Fitting an antibody to a Campylobacter helix-turn-helix protein

The surface this antibody Fv covers is mainly a pair of short strands and the loop joining them, where greasy side chains lie beside polar and charged ones. It belongs to a helix-turn-helix domain-containing protein from Campylobacter. All structures and binding outcomes here are computed, not measured.

Target: MNENYLETKDFLSEKYKKMTLSKEEFAEVLGVSSGTIDNLRRKGKIQSIEVSRYVLFSIEEIAKVVSGVKSLMRFNHTNY

Starting antibody: VH: EVQLVQSGAEVKKPGESLKISCKGSGYSFTSYSIGWVRQMPGKGLEWMGLIAPSSSYTEYSPSFQGQVTISADKSITTAYLQWSSLKASDTAMYYCARLSSLSSPEGLSWGQGTLVTVSS VL: DIVMTQTPLSSPVTLGQPASISCRSSQSLVLSDGTTALSWLQQRPGQPPRLLIYEASNRASGVPDRFSGSGAGTDFTLKISRVEAEDVGVYYCMQDRDLPHTFGGGTKVEIK

The predicted pose of the binder on its target:
């Protein structure tokens, strides 16, 4: 689990050469629409950084989602 | 009224450290990013980087990465720009700016500037 | 980085005559919501920059209607319909579509 996360983080860092991705880039990484990213943000499933006139997503947050460390699906109990 | 008040002019020697400030008032400080802009004498505007105070997220222009530190103290609504070792080439006017936000596309507002002079 | 190219470098203008300033970006400045992240700034002698135009064509509060912005995509224009003495200064375009934000090189407007 932690090795998959670290490998994913290194891969994203090398591919994009920056520490944060745009909403459109994050959507591309997950293979979803930008609107799906907006819904996930609104529901608090992913953390974003509000900067200037847009939001950014850290490579760390993206890698947690991609590697399965952070689940995007809620199971049958309160997620606190 | 939105105001960004910067610390006063500085006269320094090469090798000295410096931290200049930008105090915001008249708005919710944590709702806007603060950018820093350099203007060398007789030259144009250069983007240095920003801080988003709510998250402490910082980002630097590549030319300034590792050259300066941007920080903020939310409790006194103040952003900072600092050098650990000044060079003569750091002589410039430095502006802070409250940046536009998602909810306020016209929100860009500028401090009065801090003149930094670095000479032997 | 998005490169902003601004022309002319200097625009000497007879009082009461129009001035036109061009700005070109190396990439589209359109955000995902369809708005254009292009601003025009005025810097009078000895003063900090001042926002004139945001989103390519919207005048900021308190900006006289003799200032207008136009353009889309990568080509933008600031026009001053009748230059007044108080309009002397340097004008910059600025993009806030991407980080780092970037500026044009500036256009000096002066009375001849």
């Amino acid at each position: 689990m932690n090795e998959n996360y670290l490998e994913t983080k290194d891969f994203l860092s090398e591919k994009y050469k920056k520490m944060t991705l745009s909403k459109e880039e994050f959507a591309e990484v997950l293979g979803v629409s930008s609107g799906t990213i907006d819904n996930l943000r609104r529901k608090g499933k992913i953390q974003s950084i509000e900067v200037s006139r847009y939001v950014l997503f850290s490579i760390e947050e993206i890698a947690k989602v991609v590697s399965g460390v952070k689940s995007l699906m809620r199971f049958n109990h309160t997620n606190y | 009224e939105v105001q960004l008040v910067q610390s006063g002019a500085e006269v320094k020697k090469p090798g000295e450290s410096l931290k200049i400030s930008c105090k915001g008032s008249g708005y919710s400080f944590t709702s806007y990013s603060i950018g820093w802009v350099r203007q060398m004498p007789g030259k144009g505007l250069e983007w240095m980087g920003l801080i988003a105070p709510s998250s402490s997220y910082t980002e630097y222009s590549p030319s300034f990465q590792g050259q300066v530190t941007i920080s903020a103290d939310k409790s006194i609504t103040t952003a900072y720009l600092q050098w650990s070792s000044l060079k003569a080439s750091d002589t410039a006017m430095y502006y802070c700016a409250r940046l536009s936000s998602l909810s306020s596309p016209e929100g860009l507002s500028w401090g009065q500037g801090t003149l930094v002079t670095v000479s032997s | 980085d998005i490169v902003m190219t601004q022309t002319p470098l200097s625009s000497p203008v007879t009082l009461g005559q129009p001035a036109s300033i061009s700005c070109r970006s190396s990439q589209s400045l359109v955000l995902s919501d369809g708005t254009t992240a292009l601003s025009w700034l005025q810097q009078r002698p000895g003063q900090p920059p001042r926002l004139l135009i945001y989103e390519a064509s919207n005048r900021a509060s308190g900006v006289p209607d003799r200032f207008s912005g136009s353009g889309a995509g990568t080509d933008f224009t600031l026009k001053i319909s009748r230059v007044e003495a108080e309009d002397v200064g340097v004008y910059y375009c600025m993009q806030d579509r991407d980080l780092p934000h970037t500026f044009g090189g500036g256009t000096k407007v002066e009375i001849k």

Numbering runs sequentially along each chain, not by an antibody scheme. Target I49 to V51 and Y54 to L56 form the strands, with S52 and R53 in the loop. Each mutant is built on and compared with the reference, the best design so far.

Q: Heavy-chain S101 in CDR-H3 only grazes target S52 and R53. What does S101D do?

A: It is predicted to diminish binding sharply. No reliable complex emerges, so contacts cannot explain why an acid fares poorly near an arginine.

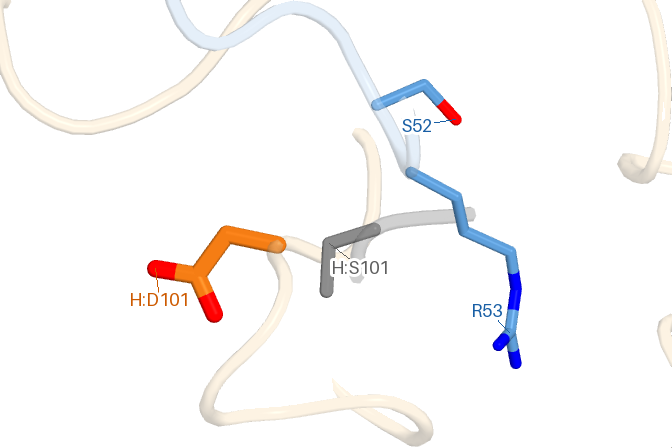
Heavy-chain S101D, with the old side chain gray, the new one orange, and target S52 and R53 blue. The close-ups each come from a single predicted structure, whose polar contacts are dashed; the description keeps to bonds found in a majority of the models.

Q: In light-chain CDR-L3, D96 rests against target R53, L99 skims V51, Y54 and L56, and H101 hydrogen-bonds to S52 and touches Y54. How does D96L/L99F/H101Y fare?

A: The calculation strongly disfavors it. The antibody's placement becomes uncertain, and no one mutation can be blamed.

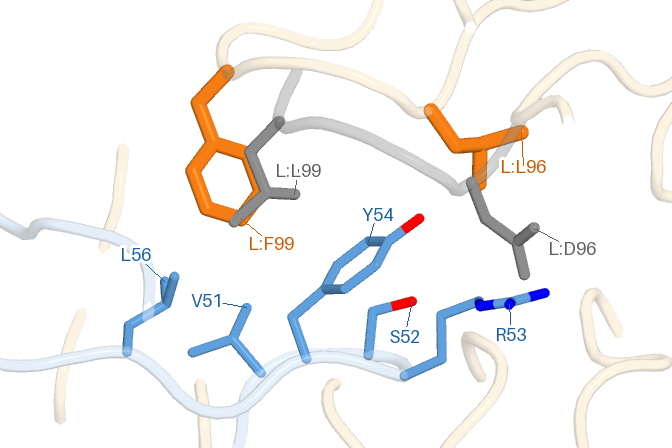
Light-chain L99F and D96L near target V51 to Y54 and L56.

Q: Heavy-chain Y57 in CDR-H2 hydrogen-bonds to target T20 and covers I49, V51 and L56. Heavy-chain L102 in CDR-H3 contacts target E50, R53 and Y54, which light-chain D98 also brushes. What about heavy-chain Y57M/L102W with light-chain D98A?

A: This is predicted to diminish binding greatly, leaving no dependable model. Losing the tyrosine's broad contact may matter, but that mutation is not isolated.

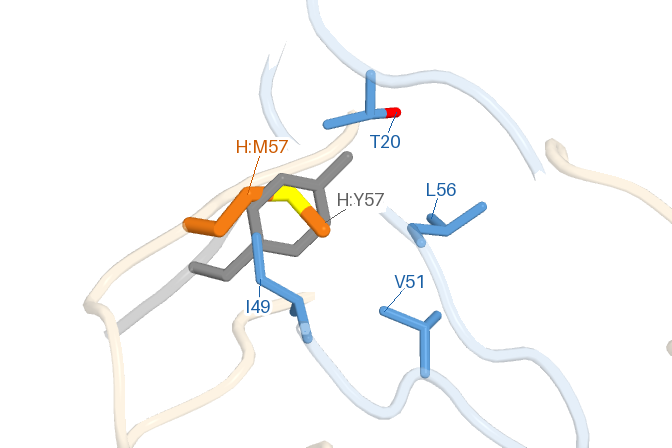
Heavy-chain Y57M with target T20, I49, V51 and L56.

Q: In light-chain CDR-L1, T35 hydrogen-bonds to target R53, while D33 has no consistent partner. What if D33N/T35S joins heavy-chain S101T, beside the target loop?

A: The combination is disfavored. Its binding geometry is unresolved, and so is the cause.

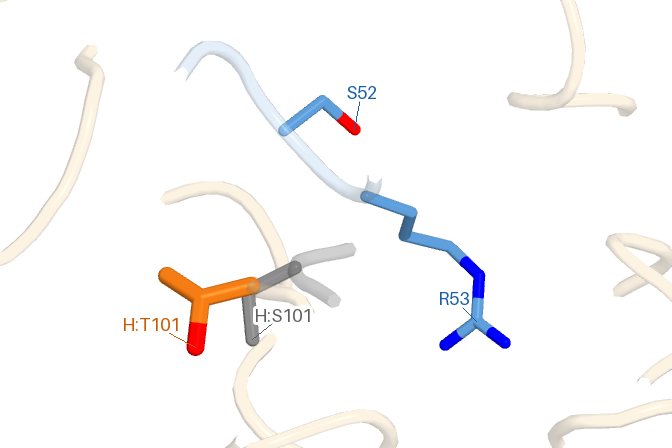
Heavy-chain S101T beside target S52 and R53.

Q: Light-chain S32 hydrogen-bonds to target E24, while light-chain D96 meets R53 and L99 skims the strands. What comes of S32F/D96W/L99I?

A: It is heavily disfavored and cannot be placed with confidence. Large rings may crowd these polar sites, though that is conjecture.

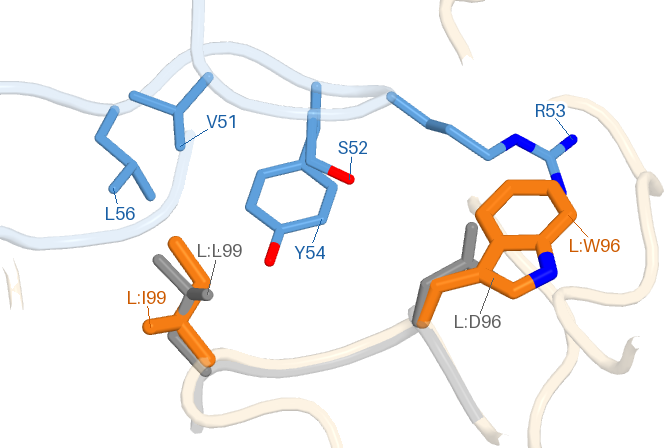
Light-chain D96W and L99I, overlaid on the earlier design's pose, with target V51 to Y54 and L56.

Q: Heavy-chain L102 lies against target E50, R53 and Y54. What does L102F do alone?

A: Phenylalanine is predicted to diminish binding. No trustworthy arrangement results, so a poor fit for the rigid ring is only a guess.

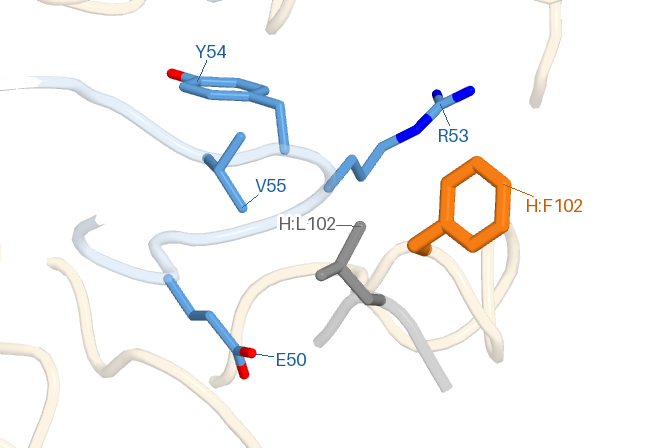
Heavy-chain L102F among target E50, R53, Y54 and V55.

Q: Light-chain L99 has only glancing contact with target V51, Y54 and L56. How does L99H fare?

A: The calculation favors it, and it becomes the reference. The histidine merely brushes Y54, but heavy-chain E59 now hydrogen-bonds to Y54, and heavy-chain L99 and the S100 backbone engage target S52. Other contacts lapse, including heavy-chain Y57's bond to target T20. The benefit seems indirect.

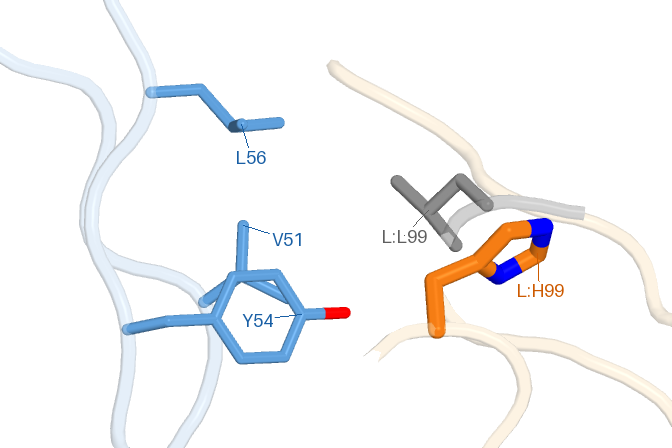
Light-chain L99H with target V51, Y54 and L56.

Q: Light-chain R97 in CDR-L3 just reaches target Y54. What does the charge reversal R97E do?

A: It is predicted to diminish binding. Glutamate grazes Y54 likewise, and heavy-chain S100 regains contact with target R53; neither explains the decline.

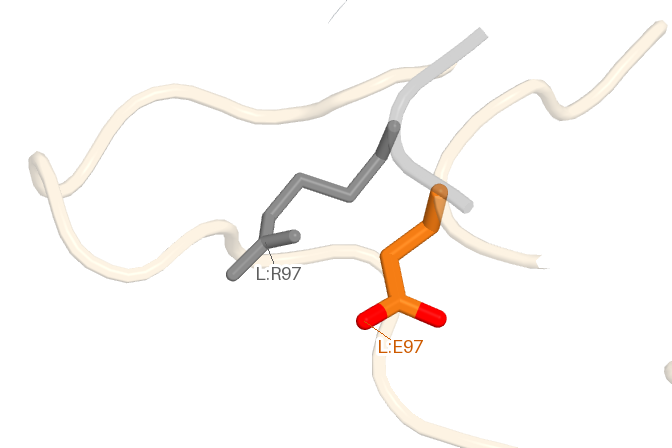
Light-chain R97E, with no target residue near enough to draw.

Q: Heavy-chain L50 in CDR-H2 sits against target V51. What about L50P?

A: This mutant is disfavored. Proline keeps that contact, and heavy-chain S33 bonds to the target E50 backbone. Losses may outweigh this, as heavy-chain E59 drops its bond to target Y54 and light-chain A37 leaves R53.

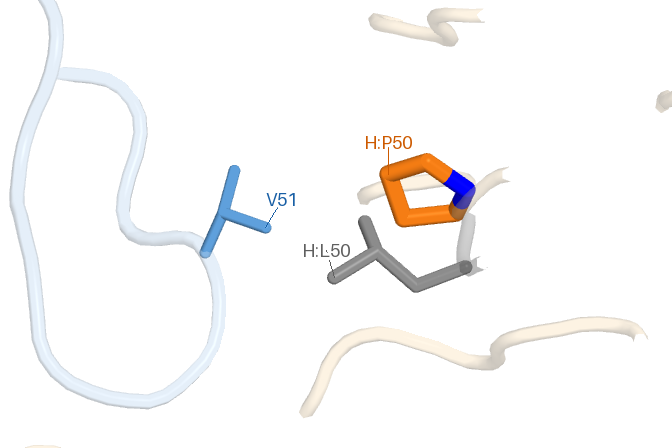
Heavy-chain L50P beside target V51.

Q: Heavy-chain S101 skirts the target loop, light-chain T35 bonds to R53, and light-chain H99 brushes Y54. How does heavy-chain S101T with light-chain T35S/H99F fare?

A: The calculation disfavors it. Threonine stays marginal, serine keeps the R53 bond, and phenylalanine's backbone bonds to Y54. The cost may lie in lost hydrogen bonds from heavy-chain E59 to target Y54 and light-chain D96 to S52.

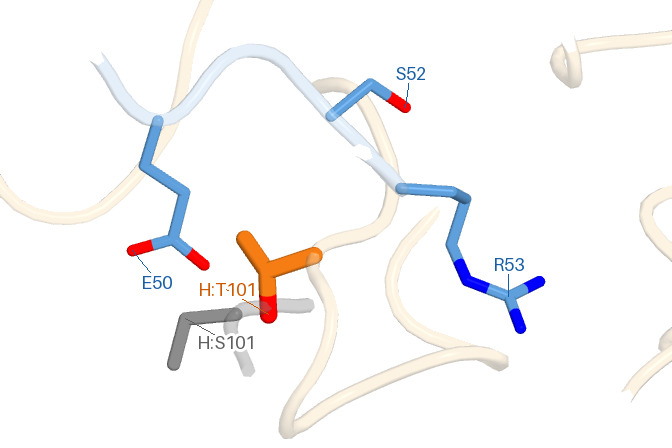
Heavy-chain S101T near target E50, S52 and R53.

Q: Light-chain L31 in CDR-L1 leans on target R53. What does L31E do?

A: It is predicted to diminish binding severely. Glutamate scarcely reaches R53. Light-chain D96 gains a salt bridge to that arginine, but packing around the loop thins and heavy-chain L102 loses its backbone bond to target S52. The arginine apparently needs nonpolar support here more than another acid.

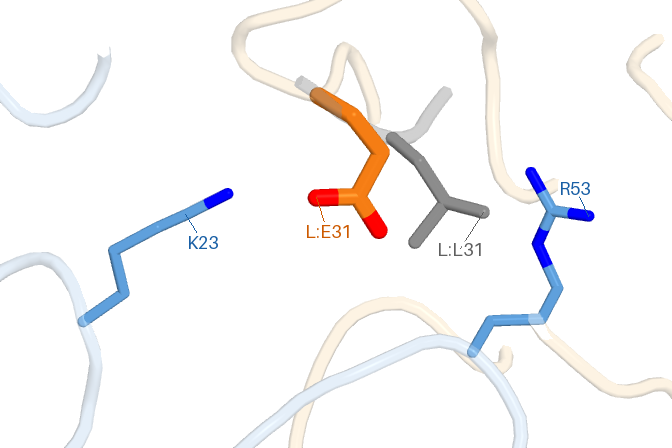
Light-chain L31E with target K23 and R53.

Q: Heavy-chain L50 touches target V51, heavy-chain L102 meets E50, R53 and the S52 backbone, and light-chain H99 grazes Y54. What comes of heavy-chain L50P/L102N with light-chain H99R?

A: Together they are predicted to boost binding, and all enter the reference. Asparagine hydrogen-bonds to target R53 and, through its backbone, E50. Arginine bonds to target T20 and lies along Y54 and L56, despite positive K18 nearby. Proline retains V51, and heavy-chain Y57 regains its T20 bond. The new polar contacts plausibly help, since proline alone is disfavored, but the contributions cannot be separated.

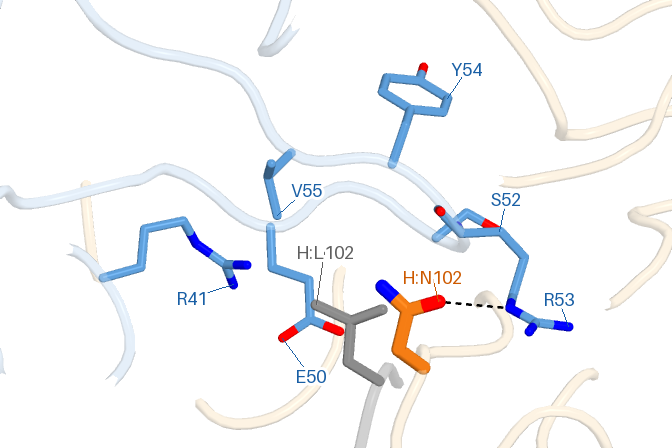
Heavy-chain L102N among target R41, E50 and S52 to V55.

Q: Light-chain R99 bonds to the side chain and backbone of target T20. What does R99K, which keeps the charge, do?

A: Lysine is disfavored. It still reaches target T20, Y54 and L56, but the backbone bond disappears, as does heavy-chain Y57's bond to T20. Gains elsewhere fall short, suggesting that arginine's branched head matters beyond its charge.

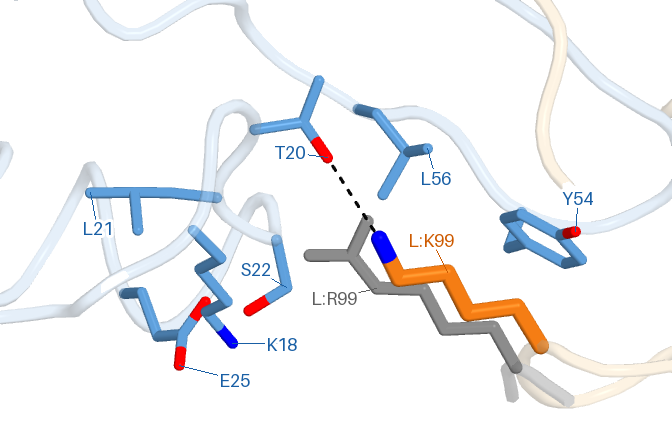
Light-chain R99K with target residues including K18, T20, Y54 and L56.

Q: Light-chain T35 hydrogen-bonds to target R53. What happens with T35A?

A: Predicted binding is essentially unchanged, and the reference keeps threonine. Alanine only skims R53, so this bond appears dispensable.

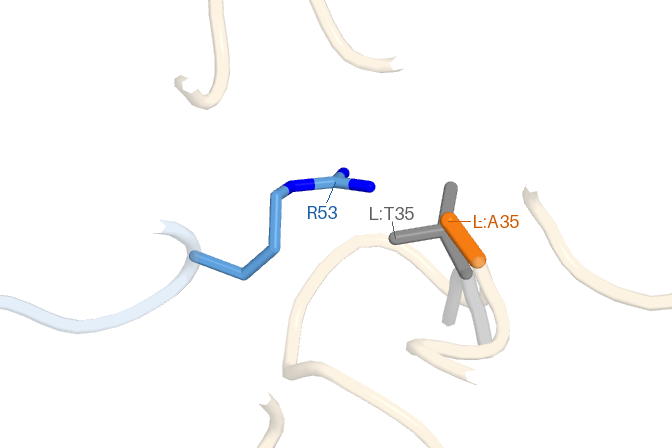
Light-chain T35A beside target R53.

Q: Heavy-chain S101 grazes target E50, S52 and R53, light-chain L31 supports R53, and light-chain S32 now bonds to K23. How does heavy-chain S101N with light-chain L31P/S32R fare?

A: It is strongly disfavored, with no convincing complex. Proline might distort CDR-L1, or arginine might repel target K23, but neither is tested separately.

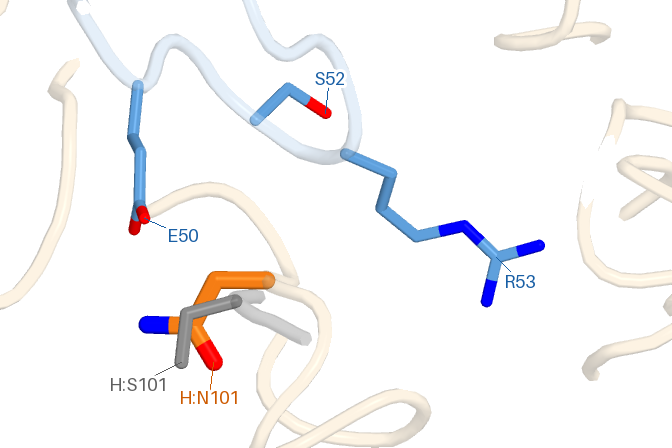
Heavy-chain S101N near target E50, S52 and R53.

Q: Light-chain H101 now both touches and hydrogen-bonds to target Y54. What does H101I do?

A: It is predicted to boost binding and joins the reference. Isoleucine stays against Y54 without the bond, while heavy-chain N102 adds hydrogen bonds to target E50 and the R53 backbone. A nonpolar neighbor may let the target loop settle better against CDR-H3.

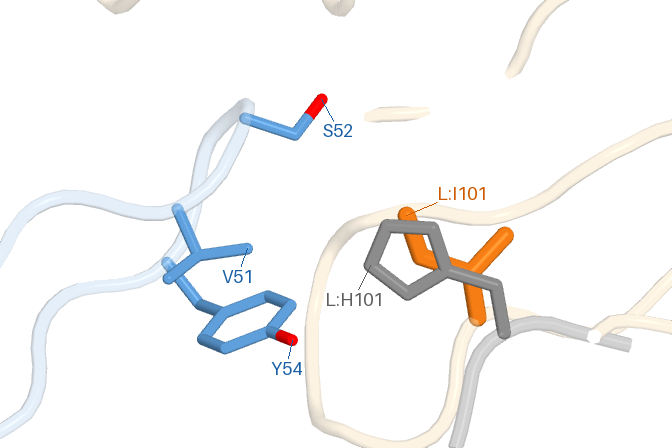
Light-chain H101I with target V51, S52 and Y54.

Q: Light-chain R99 holds target T20, Y54 and L56, close to like-charged K18. What about R99L, restoring the starting residue?

A: The calculation disfavors it. Leucine contacts target V51 and Y54, but the T20 bonds from this position and heavy-chain Y57 vanish, along with light-chain R97's salt bridge to target E24. Those contacts seem worth more than relief from repulsion.

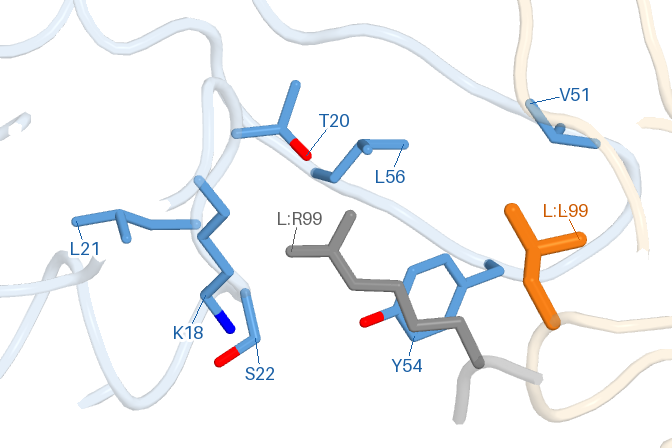
Light-chain R99L with target residues including K18, T20, V51 and Y54.

Q: Light-chain D96 hydrogen-bonds to target S52 and nestles against S52 and R53. How does D96V fare?

A: Valine is predicted to diminish binding greatly. It touches both residues but lacks the bond, and the antibody shifts, parting heavy-chain Y57 from target V51 and light-chain A37 from R53. Aspartate probably helps align the interface.

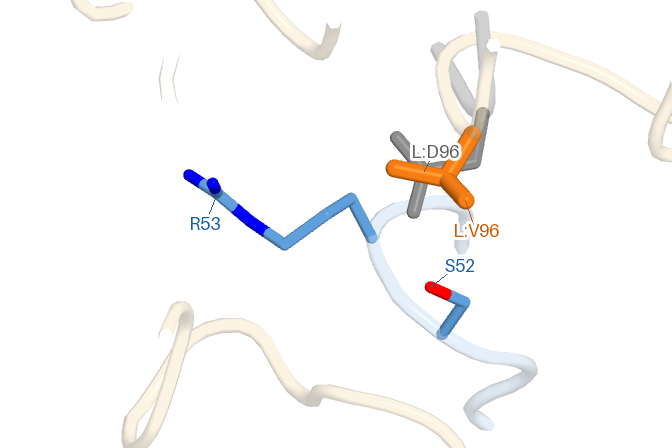
Light-chain D96V beside target S52 and R53.

The best design carries heavy-chain L50P/L102N and light-chain L99R/H101I. The calculation strongly favors it over the start and models its interface confidently.

Final antibody: VH: EVQLVQSGAEVKKPGESLKISCKGSGYSFTSYSIGWVRQMPGKGLEWMGPIAPSSSYTEYSPSFQGQVTISADKSITTAYLQWSSLKASDTAMYYCARLSSNSSPEGLSWGQGTLVTVSS VL: DIVMTQTPLSSPVTLGQPASISCRSSQSLVLSDGTTALSWLQQRPGQPPRLLIYEASNRASGVPDRFSGSGAGTDFTLKISRVEAEDVGVYYCMQDRDRPITFGGGTKVEIK

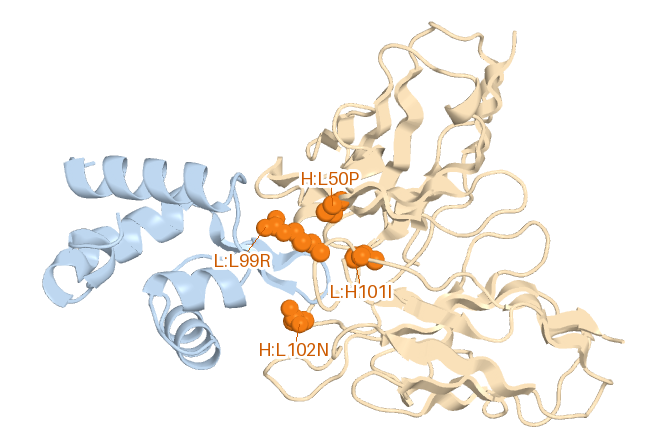
The final complex, with target pale blue, antibody pale orange and mutated side chains as orange spheres.

The predictions favor a binder that surrounds the target's S52 and R53 loop with mixed chemistry: hydrogen bonds from light-chain D96 and heavy-chain N102, a salt bridge from light-chain E55, and nonpolar support from light-chain L31. Along the strands, they favor light-chain I101 against target Y54 and light-chain R99 reaching across to T20. Heavy-chain Y57 and P50 cover target V51, though the individual value of these two residues and of heavy-chain N102 in this design remains unproven.

The predictions argue against an acid at light-chain 31 or 97, valine at light-chain 96, lysine or leucine replacing light-chain R99, and aromatic bulk at heavy-chain 102. They also favor keeping the small serine at heavy-chain 101, since every mutant altering it is disfavored, although only aspartate is tried alone.